# Nanobody variants against a Janibacter anti-sigma factor antagonist

The target is an anti-sigma factor antagonist from Janibacter: MALTISTSNSNGAVVVHCTGEIDVSTASQLRDAVQQVILGGSRSVAIDMTGVSFMDSTGLGVVVGRLKTLRREGGTLTIAATAERVRRVFEITGLDKVFVLYRDPADAARAAAETTG

The starting nanobody, numbered sequentially along its chain, is: QWQLVESGGGLVQAGGSLRLSCTASGFGDNIFYIGWYRQTAGNEREWVAFIIENGNIYYADSVKGRFTISRDNAKNTVYLQMNSLKPEDTAVYYCAAMDYDNDIVYMYWGQGTPVTVSS

Modelled complex:
């Protein structure tokens, strides 16, 4: 199980692009990547999970933790995801209402930038 | 030792109301949300309503406008006021807490309280 992460700037937000699987063995890579973006000063962050084929509860923990950190700093975290099993992980916990799931990373990035103000 | 204790379930006719309560104890400061799920026979548990740590409240679309969740922090108790009940609301209702610690999410469940809505 592998996870590849890169970042880019889009529509006023930093986008963290994920490809692969997010589970107990890879979730720390996502955590660290998003944390580095926050430490670098970014407050509008989108996580692009459109390349993610699988995510479990350890991935949810990372996303919740990064949201809490960003909210303390007045920031915003949005998510794009397309695999139905990944979207379902958010939906069964109700967290799709908290994060708002997009299907297009550009839309997620735009929403993060507009909400942060 | 954490504990979630529900009460208030029962039998009610369609259009009626019930108020569920859940008392939480033994949890530290790491609760991300607390709220309610429900489960019908043969189906997955589905979330109904929850309050997150910052006070924001969320409802499932199927109950929005009919159910109200509230919290009394002095009593460490969460309430679900269920109005305009429909037979489709028949389920076992579970109090649930999402605990968060060091990027780990845990779900904790009460024993459940049955609600039956007769037509």
């Amino acid at each position: 199980m592998a996870l590849t992460i890169s970042t880019s700037n889009s529509n006023g937000a930093v986008v963290v692009h994920c490809t692969g699987e997010i589970d107990v063995s890879t979730a720390s890579q996502l955590r660290d990547a998003v944390q580095q973006v926050i430490l670098g000063g970014s407050r509008s962050v989108a996580i692009d999970m459109t390349g993610v084929s699988f995510m479990d509860s350890t991935g949810l923990g990372v996303v919740v933790g990064r949201l809490k950190t960003l909210r303390r700093e007045g920031g915003t975290l949005t998510i794009a995801a397309t695999a139905e099993r990944v979207r379902r992980v958010f939906e069964i916990t109700g967290l799709d209402k908290v994060f708002v799931l997009y299907r297009d990373p550009a839309d997620a990035a735009r929403a993060a930038a507009e909400t942060t103000g | 030792q954490w504990q979630l204790v529900e009460s208030g379930g029962g039998l009610v006719q369609a259009g009626g109301s019930l108020r569920l309560s859940c008392t939480a104890s033994g949890f530290g400061d790491n609760i991300f949300y607390i709220g309610w799920y429900r489960q019908t026979a043969g189906n997955e548990r589905e979330w109904v309503a929850f309050i997150i740590e910052n006070g924001n409240i969320y409802y499932a679309d199927s109950v929005k406008g009919r159910f109200t969740i509230s919290r009394d922090n002095a009593k460490n108790t969460v309430y679900l006021q269920m109005n305009s009940l429909k037979p489709e609301d028949t389920a076992v209702y579970y109090c649930a807490a999402m605990d968060y610690d060091n990027d780990i999410v845990y779900m904790y469940w009460g024993q459940g309280t049955p609600v039956t809505v007769s037509s």

All structures and outcomes here are computed predictions rather than measurements.

## Trial 1: N54R

With N54R in CDR2, the binder is predicted to bind less avidly. N54 only grazes target R71. Arginine there might repel R71, but the variant cannot be placed reliably, so the cause is uncertain. The starting design remains the baseline.

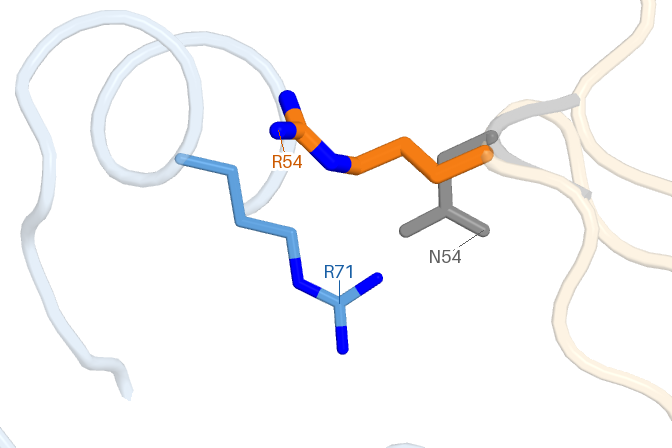
N54R near target R71, with the old side chain gray, the new one orange and target residues blue. Here and below, any dashes link polar atoms that lie close in one sampled model; some don't hold up in repeat predictions, and the text doesn't count them.

## Trial 2: Y33I, Y58F, Y100L

Together, Y33I, Y58F and Y100L make for an essentially unchanged binder in the prediction. I33 still meets target L95 but lacks tyrosine's hydrogen bond to the T93 backbone. F58 keeps target K97 and loses V98, while L100 trades target G65 for G61. Binder Y37 gains packing against target T93. Gains and losses may cancel, and the baseline stands.

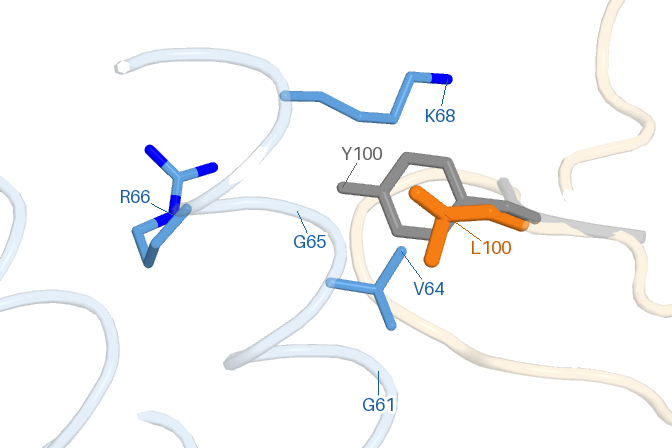
Y100L beside target G61, V64, G65, R66 and K68.

## Trial 3: V105L

Introduced into the baseline, V105L produces no net change in predicted binding. In CDR3, V105 rests on G61 of a target helix, and the longer leucine also reaches L60 and V64. The extra nonpolar contact brings no evident benefit, so valine stays.

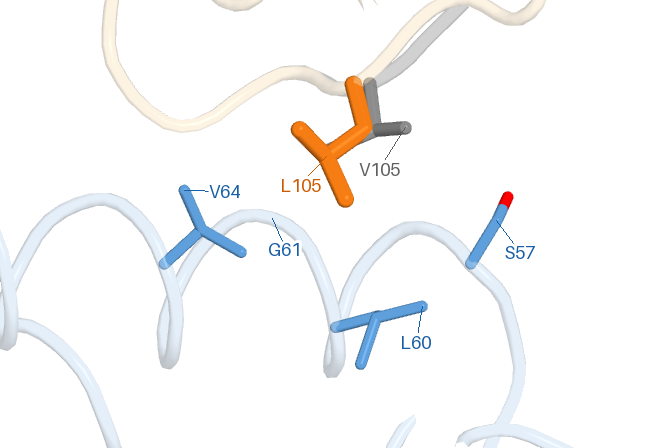
V105L beside target S57, L60, G61 and V64.

## Trial 4: Y100V

The Y100V variant is predicted to bind far more strongly. Y100, in CDR3, lies across target V64, G65 and K68. V100 keeps the V64 contact, and its backbone hydrogen-bonds to K68. A compact side chain may let the loop settle against the helix, outweighing the loss of binder E53's salt bridge to target K68 and binder V105's packing against target G61. This variant becomes the baseline.

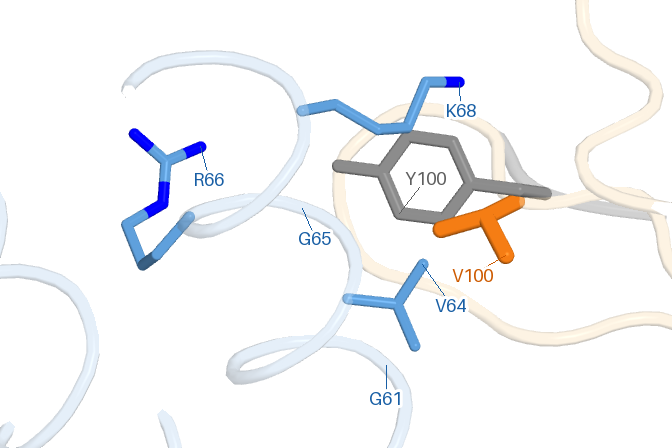
Y100V beside target G61, V64, G65, R66 and K68.

## Trial 5: Y58D, V100Q

With Y58D and V100Q, the binder is expected to bind far less avidly. D58, in CDR2, retains target K97 but loses V98. Q100 keeps the backbone hydrogen bond to target K68 but leans on that lysine instead of V64. Both changes put polar groups near nonpolar surface, so either could be responsible. Neither is kept.

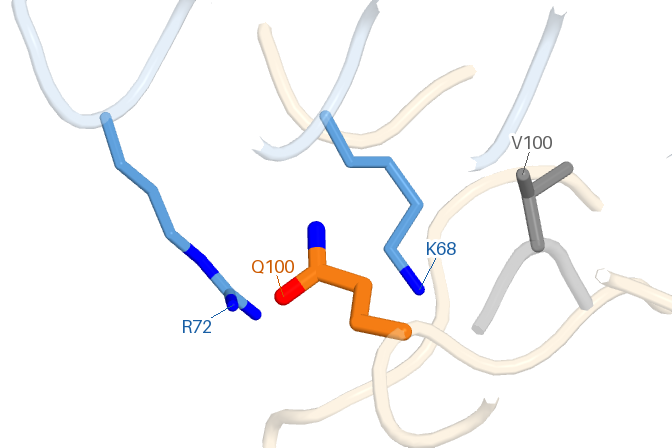
V100Q near target K68 and R72, with the old binder laid onto the new pose.

## Trial 6: F32Y, E53K, Y59A

F32Y, E53K and Y59A make for a much worse predicted binder. F32, in CDR1, nestles among target V64, L67, K68 and L95. Y32 loses both leucines, perhaps because its hydroxyl suits this greasy patch poorly. K53 gives up contact with the like-charged target K68, and A59 loses a glancing contact with target K97. These effects cannot be separated, and the baseline stands.

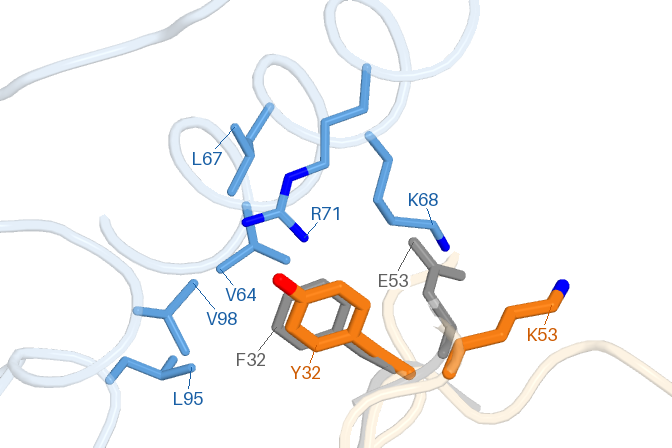
F32Y and E53K with target V64, L67, K68, R71, L95 and V98.

## Trial 7: V105A

In the baseline, V105A leaves computed binding about the same. V105 now only brushes target S57, L60 and G61, and alanine still brushes G61, so there is probably little to lose. Elsewhere, binder D103 gains a backbone hydrogen bond to target V62, while binder D61 loses its salt bridge to target K97. The change is not kept.

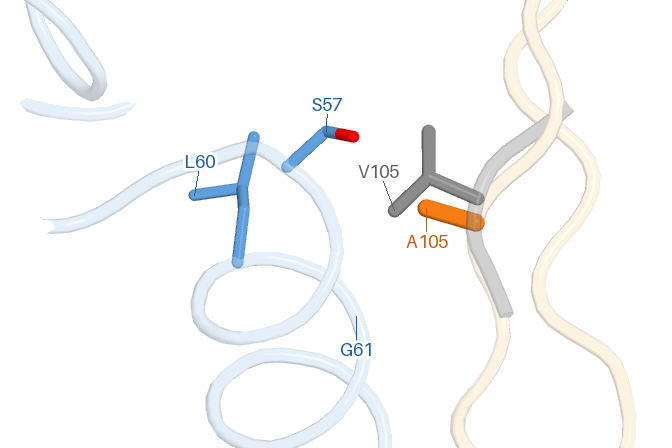
V105A beside target S57, L60 and G61.

## Trial 8: Y58H, M98L, D103Y

The variant with Y58H, M98L and D103Y is predicted to bind far less strongly. H58 loses target V98, whereas L98 preserves methionine's packing against target T93 and L95. Y103 still meets target R31 and V62 but, being uncharged, forfeits the salt bridge to R66. Binder positions 58 and 103 are the likelier causes, though neither is isolated. The baseline stands.

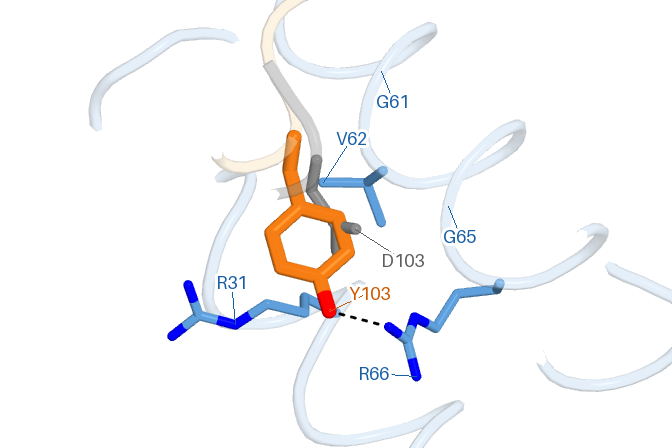
D103Y among target R31, G61, V62, G65 and R66.

## Trial 9: F32L, F50R, Y58L

With F32L, F50R and Y58L, the modelled binder holds the target far less avidly. L32 exchanges target L67 and L95 for V98, which binder L58 no longer reaches. F50, in CDR2, covers target G94 and V98, whereas R50 merely skims T93 and G94; a charged side chain is probably a poor substitute on that surface. The pose shifts, and binder W47 loses its hydrogen bond to the backbone of target E91. None of the changes is kept.

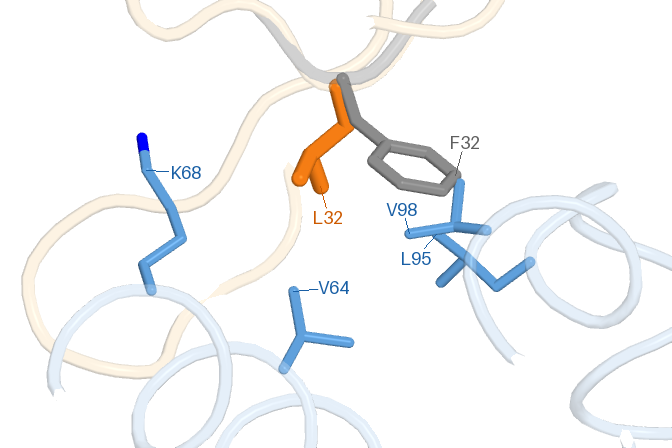
F32L near target V64, K68, L95 and V98, with the old binder laid onto the new pose.

## Trial 10: Y58A, Y59P, D103P

Y58A, Y59P and D103P make for a far worse binder in the computation. A58 loses target V98, while P59 grazes target K97 as tyrosine does. P103 gives up target V62 and the R66 salt bridge, retaining only a light touch on R31. The prolines may also strain the binder's backbone. The baseline is unchanged.

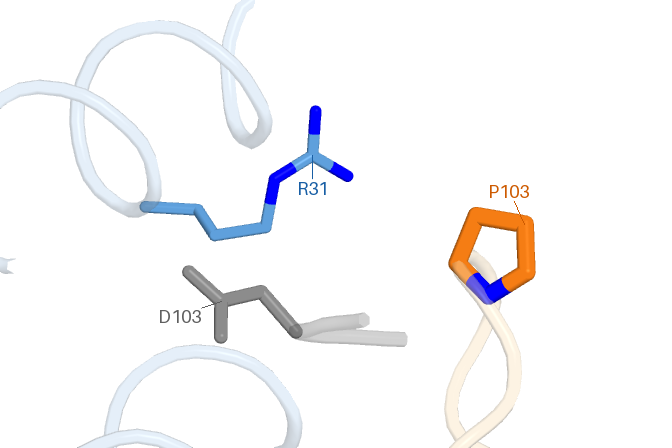
D103P near target R31, with the old binder laid onto the new pose.

## Trial 11: F32L

Introduced alone into the baseline, F32L produces a large loss in predicted binding. The variant has no dependable pose, so its contacts are unknown. Since leucine is also hydrophobic, the patch formed by target V64, L67, K68 and L95 seems to need the breadth of an aromatic ring. F32 stays.

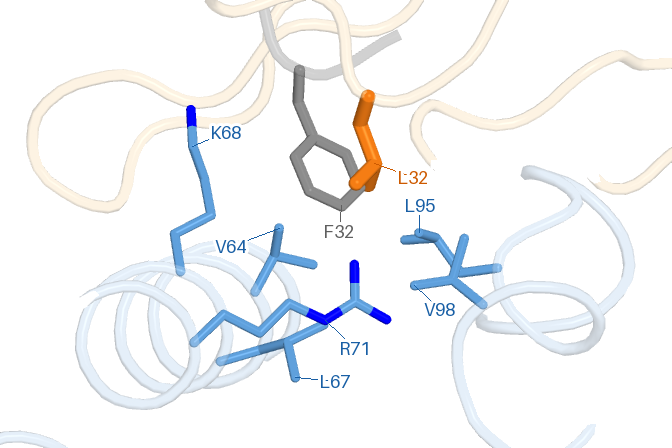
F32L with target V64, L67, K68, R71, L95 and V98.

## Trial 12: F50R, I52P, D103E

The variant with F50R, I52P and D103E is expected to bind far less strongly. In the baseline, F50 and I52 both touch target V98, and D103 pairs with target R66. Glutamate preserves the charge, making the CDR2 changes the more drastic chemically, but without a reliable pose the cause stays open. All three are discarded.

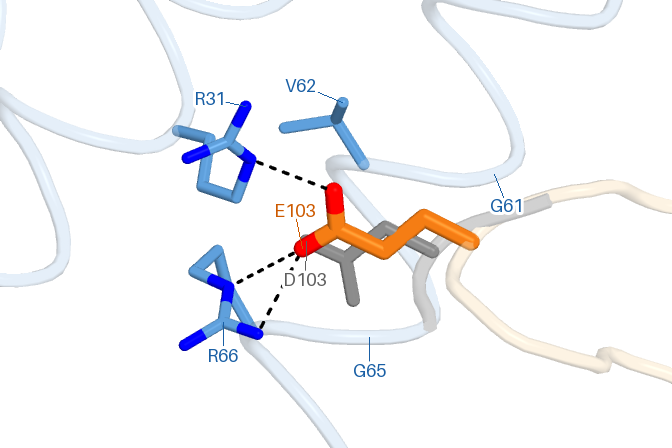
D103E with target R31, G61, V62, G65 and R66.

## Trial 13: I52D, V100F, D103Y

With I52D, V100F and D103Y, the binder is predicted to bind far less avidly. D52 swaps packing against target V98 for a salt bridge to R71. F100 spreads over target G61, V64, G65 and K68 but lacks the backbone hydrogen bond to K68, much as Y100 does. Y103 again loses the bridge to target R66. The added contacts apparently fail to compensate, and the baseline stands.

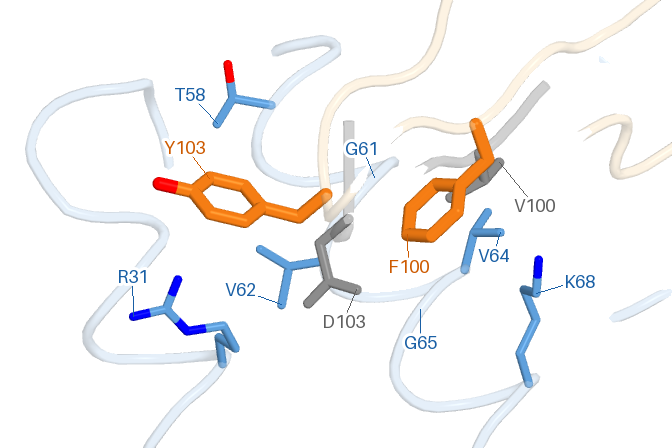
D103Y and V100F with target R31, T58, G61, V62, V64, G65 and K68.

## Trial 14: F32W, V105L

F32W and V105L make for a better predicted binder. W32 keeps an aromatic ring on target V64, K68 and L95, though it loses L67. L105 packs against target L60 and G61, which valine only brushes. Nearby, binder D103 gains contact with target G65 and a backbone hydrogen bond to V62, while binder D61 loses its bridge to target K97. CDR3 may sit more snugly, but neither change can be credited alone. Both enter the baseline.

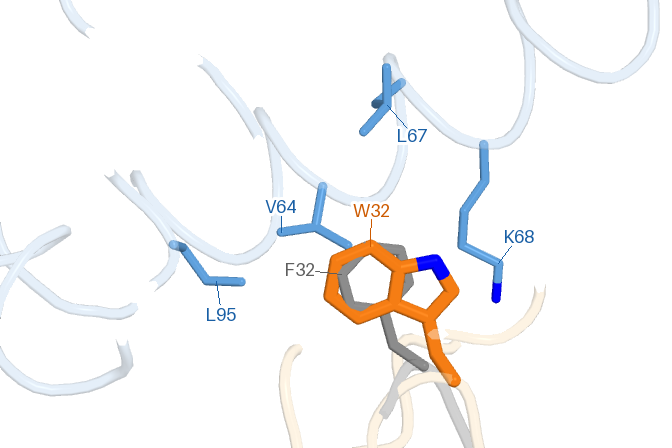
F32W among target V64, L67, K68 and L95.

## Trial 15: I52W, Y58T, L105D

Introduced together, I52W, Y58T and L105D produce a large loss in computed binding. No trustworthy pose emerges. Aspartate plausibly suits target L60 and G61 poorly, and the CDR2 changes may disturb packing around target K97 and V98. None is carried forward.

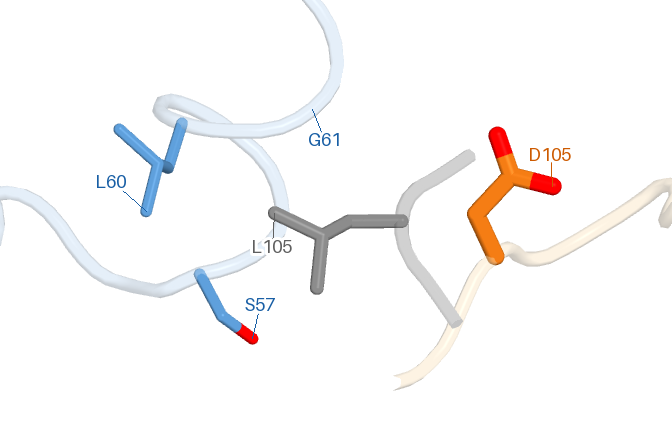
L105D near target S57, L60 and G61, with the variant laid onto the earlier design's pose.

## Trial 16: N30S, E53D

The variant with N30S and E53D is predicted to bind about as strongly as the baseline. Neither asparagine nor serine at CDR1 position 30 makes lasting contact, and shortening E53 removes only a faint touch on target K68. Both positions appear peripheral here, and the baseline stands.

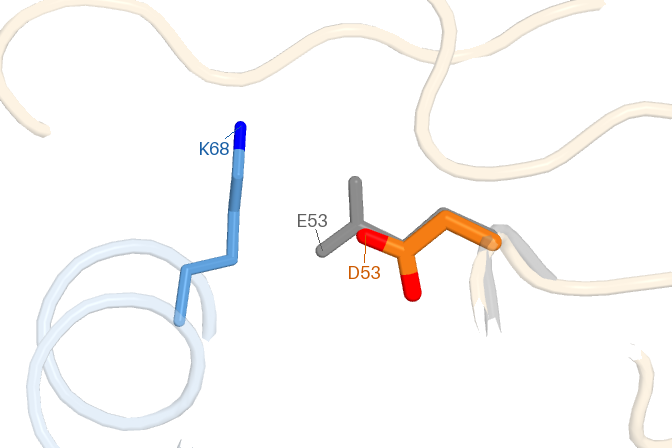
E53D near target K68.

## Trial 17: N30S, W32F, E53D

With N30S, W32F and E53D, the binder is expected to bind more avidly. F32 regains target L67, the S30 backbone hydrogen-bonds to target K68, and D53 grazes target K68 and R71. Binder D61 recovers its bridge to target K97, while binder I52 leaves target V98. Only W32F separates this variant from trial 16, suggesting that the smaller ring fits better alongside S30, D53 and L105. All three changes are kept.

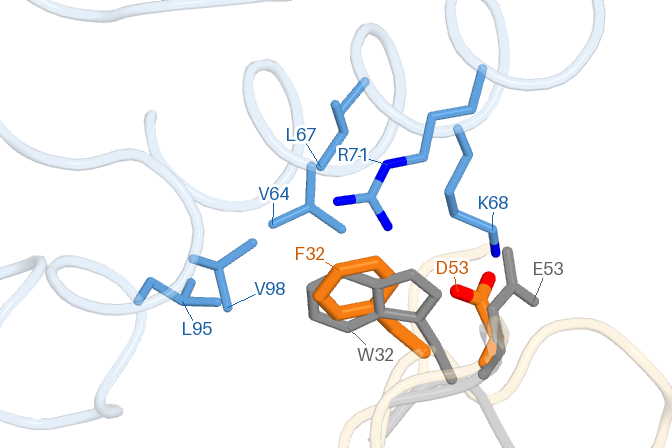
W32F and E53D with target V64, L67, K68, R71, L95 and V98.

## What this target wants from a binder

The best design carries N30S, E53D, Y100V and V105L, has a confidently modelled interface, and is predicted to bind far better than the start: QWQLVESGGGLVQAGGSLRLSCTASGFGDSIFYIGWYRQTAGNEREWVAFIIDNGNIYYADSVKGRFTISRDNAKNTVYLQMNSLKPEDTAVYYCAAMDVDNDILYMYWGQGTPVTVSS

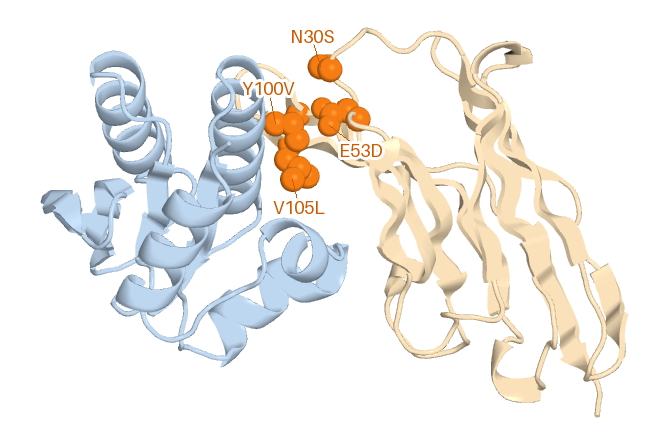
The final complex, with the target pale blue, the binder pale orange and side chains that differ from the start as orange spheres.

Along the target helix from L60 to K68, the predictions most clearly favor an aromatic ring at binder position 32, preferably phenylalanine in the final setting, and a compact valine at 100. They also favor keeping binder D103 paired with target R66. Binder position 105 tolerates alanine, valine or leucine, with leucine packing most broadly.

Around target E91 to V98, the favored designs retain binder Y33, W47, F50, Y58 and M98. These supply aromatic and nonpolar packing, and the first two hydrogen-bond to the target backbone.

The predictions disfavor leucine at binder position 32, arginine at 54 and tyrosine at 100. Judging only from combined changes, they also discourage charge at 50, 52 or 105, loss of the acid at 103, and replacing Y58 with a smaller polar or aliphatic residue.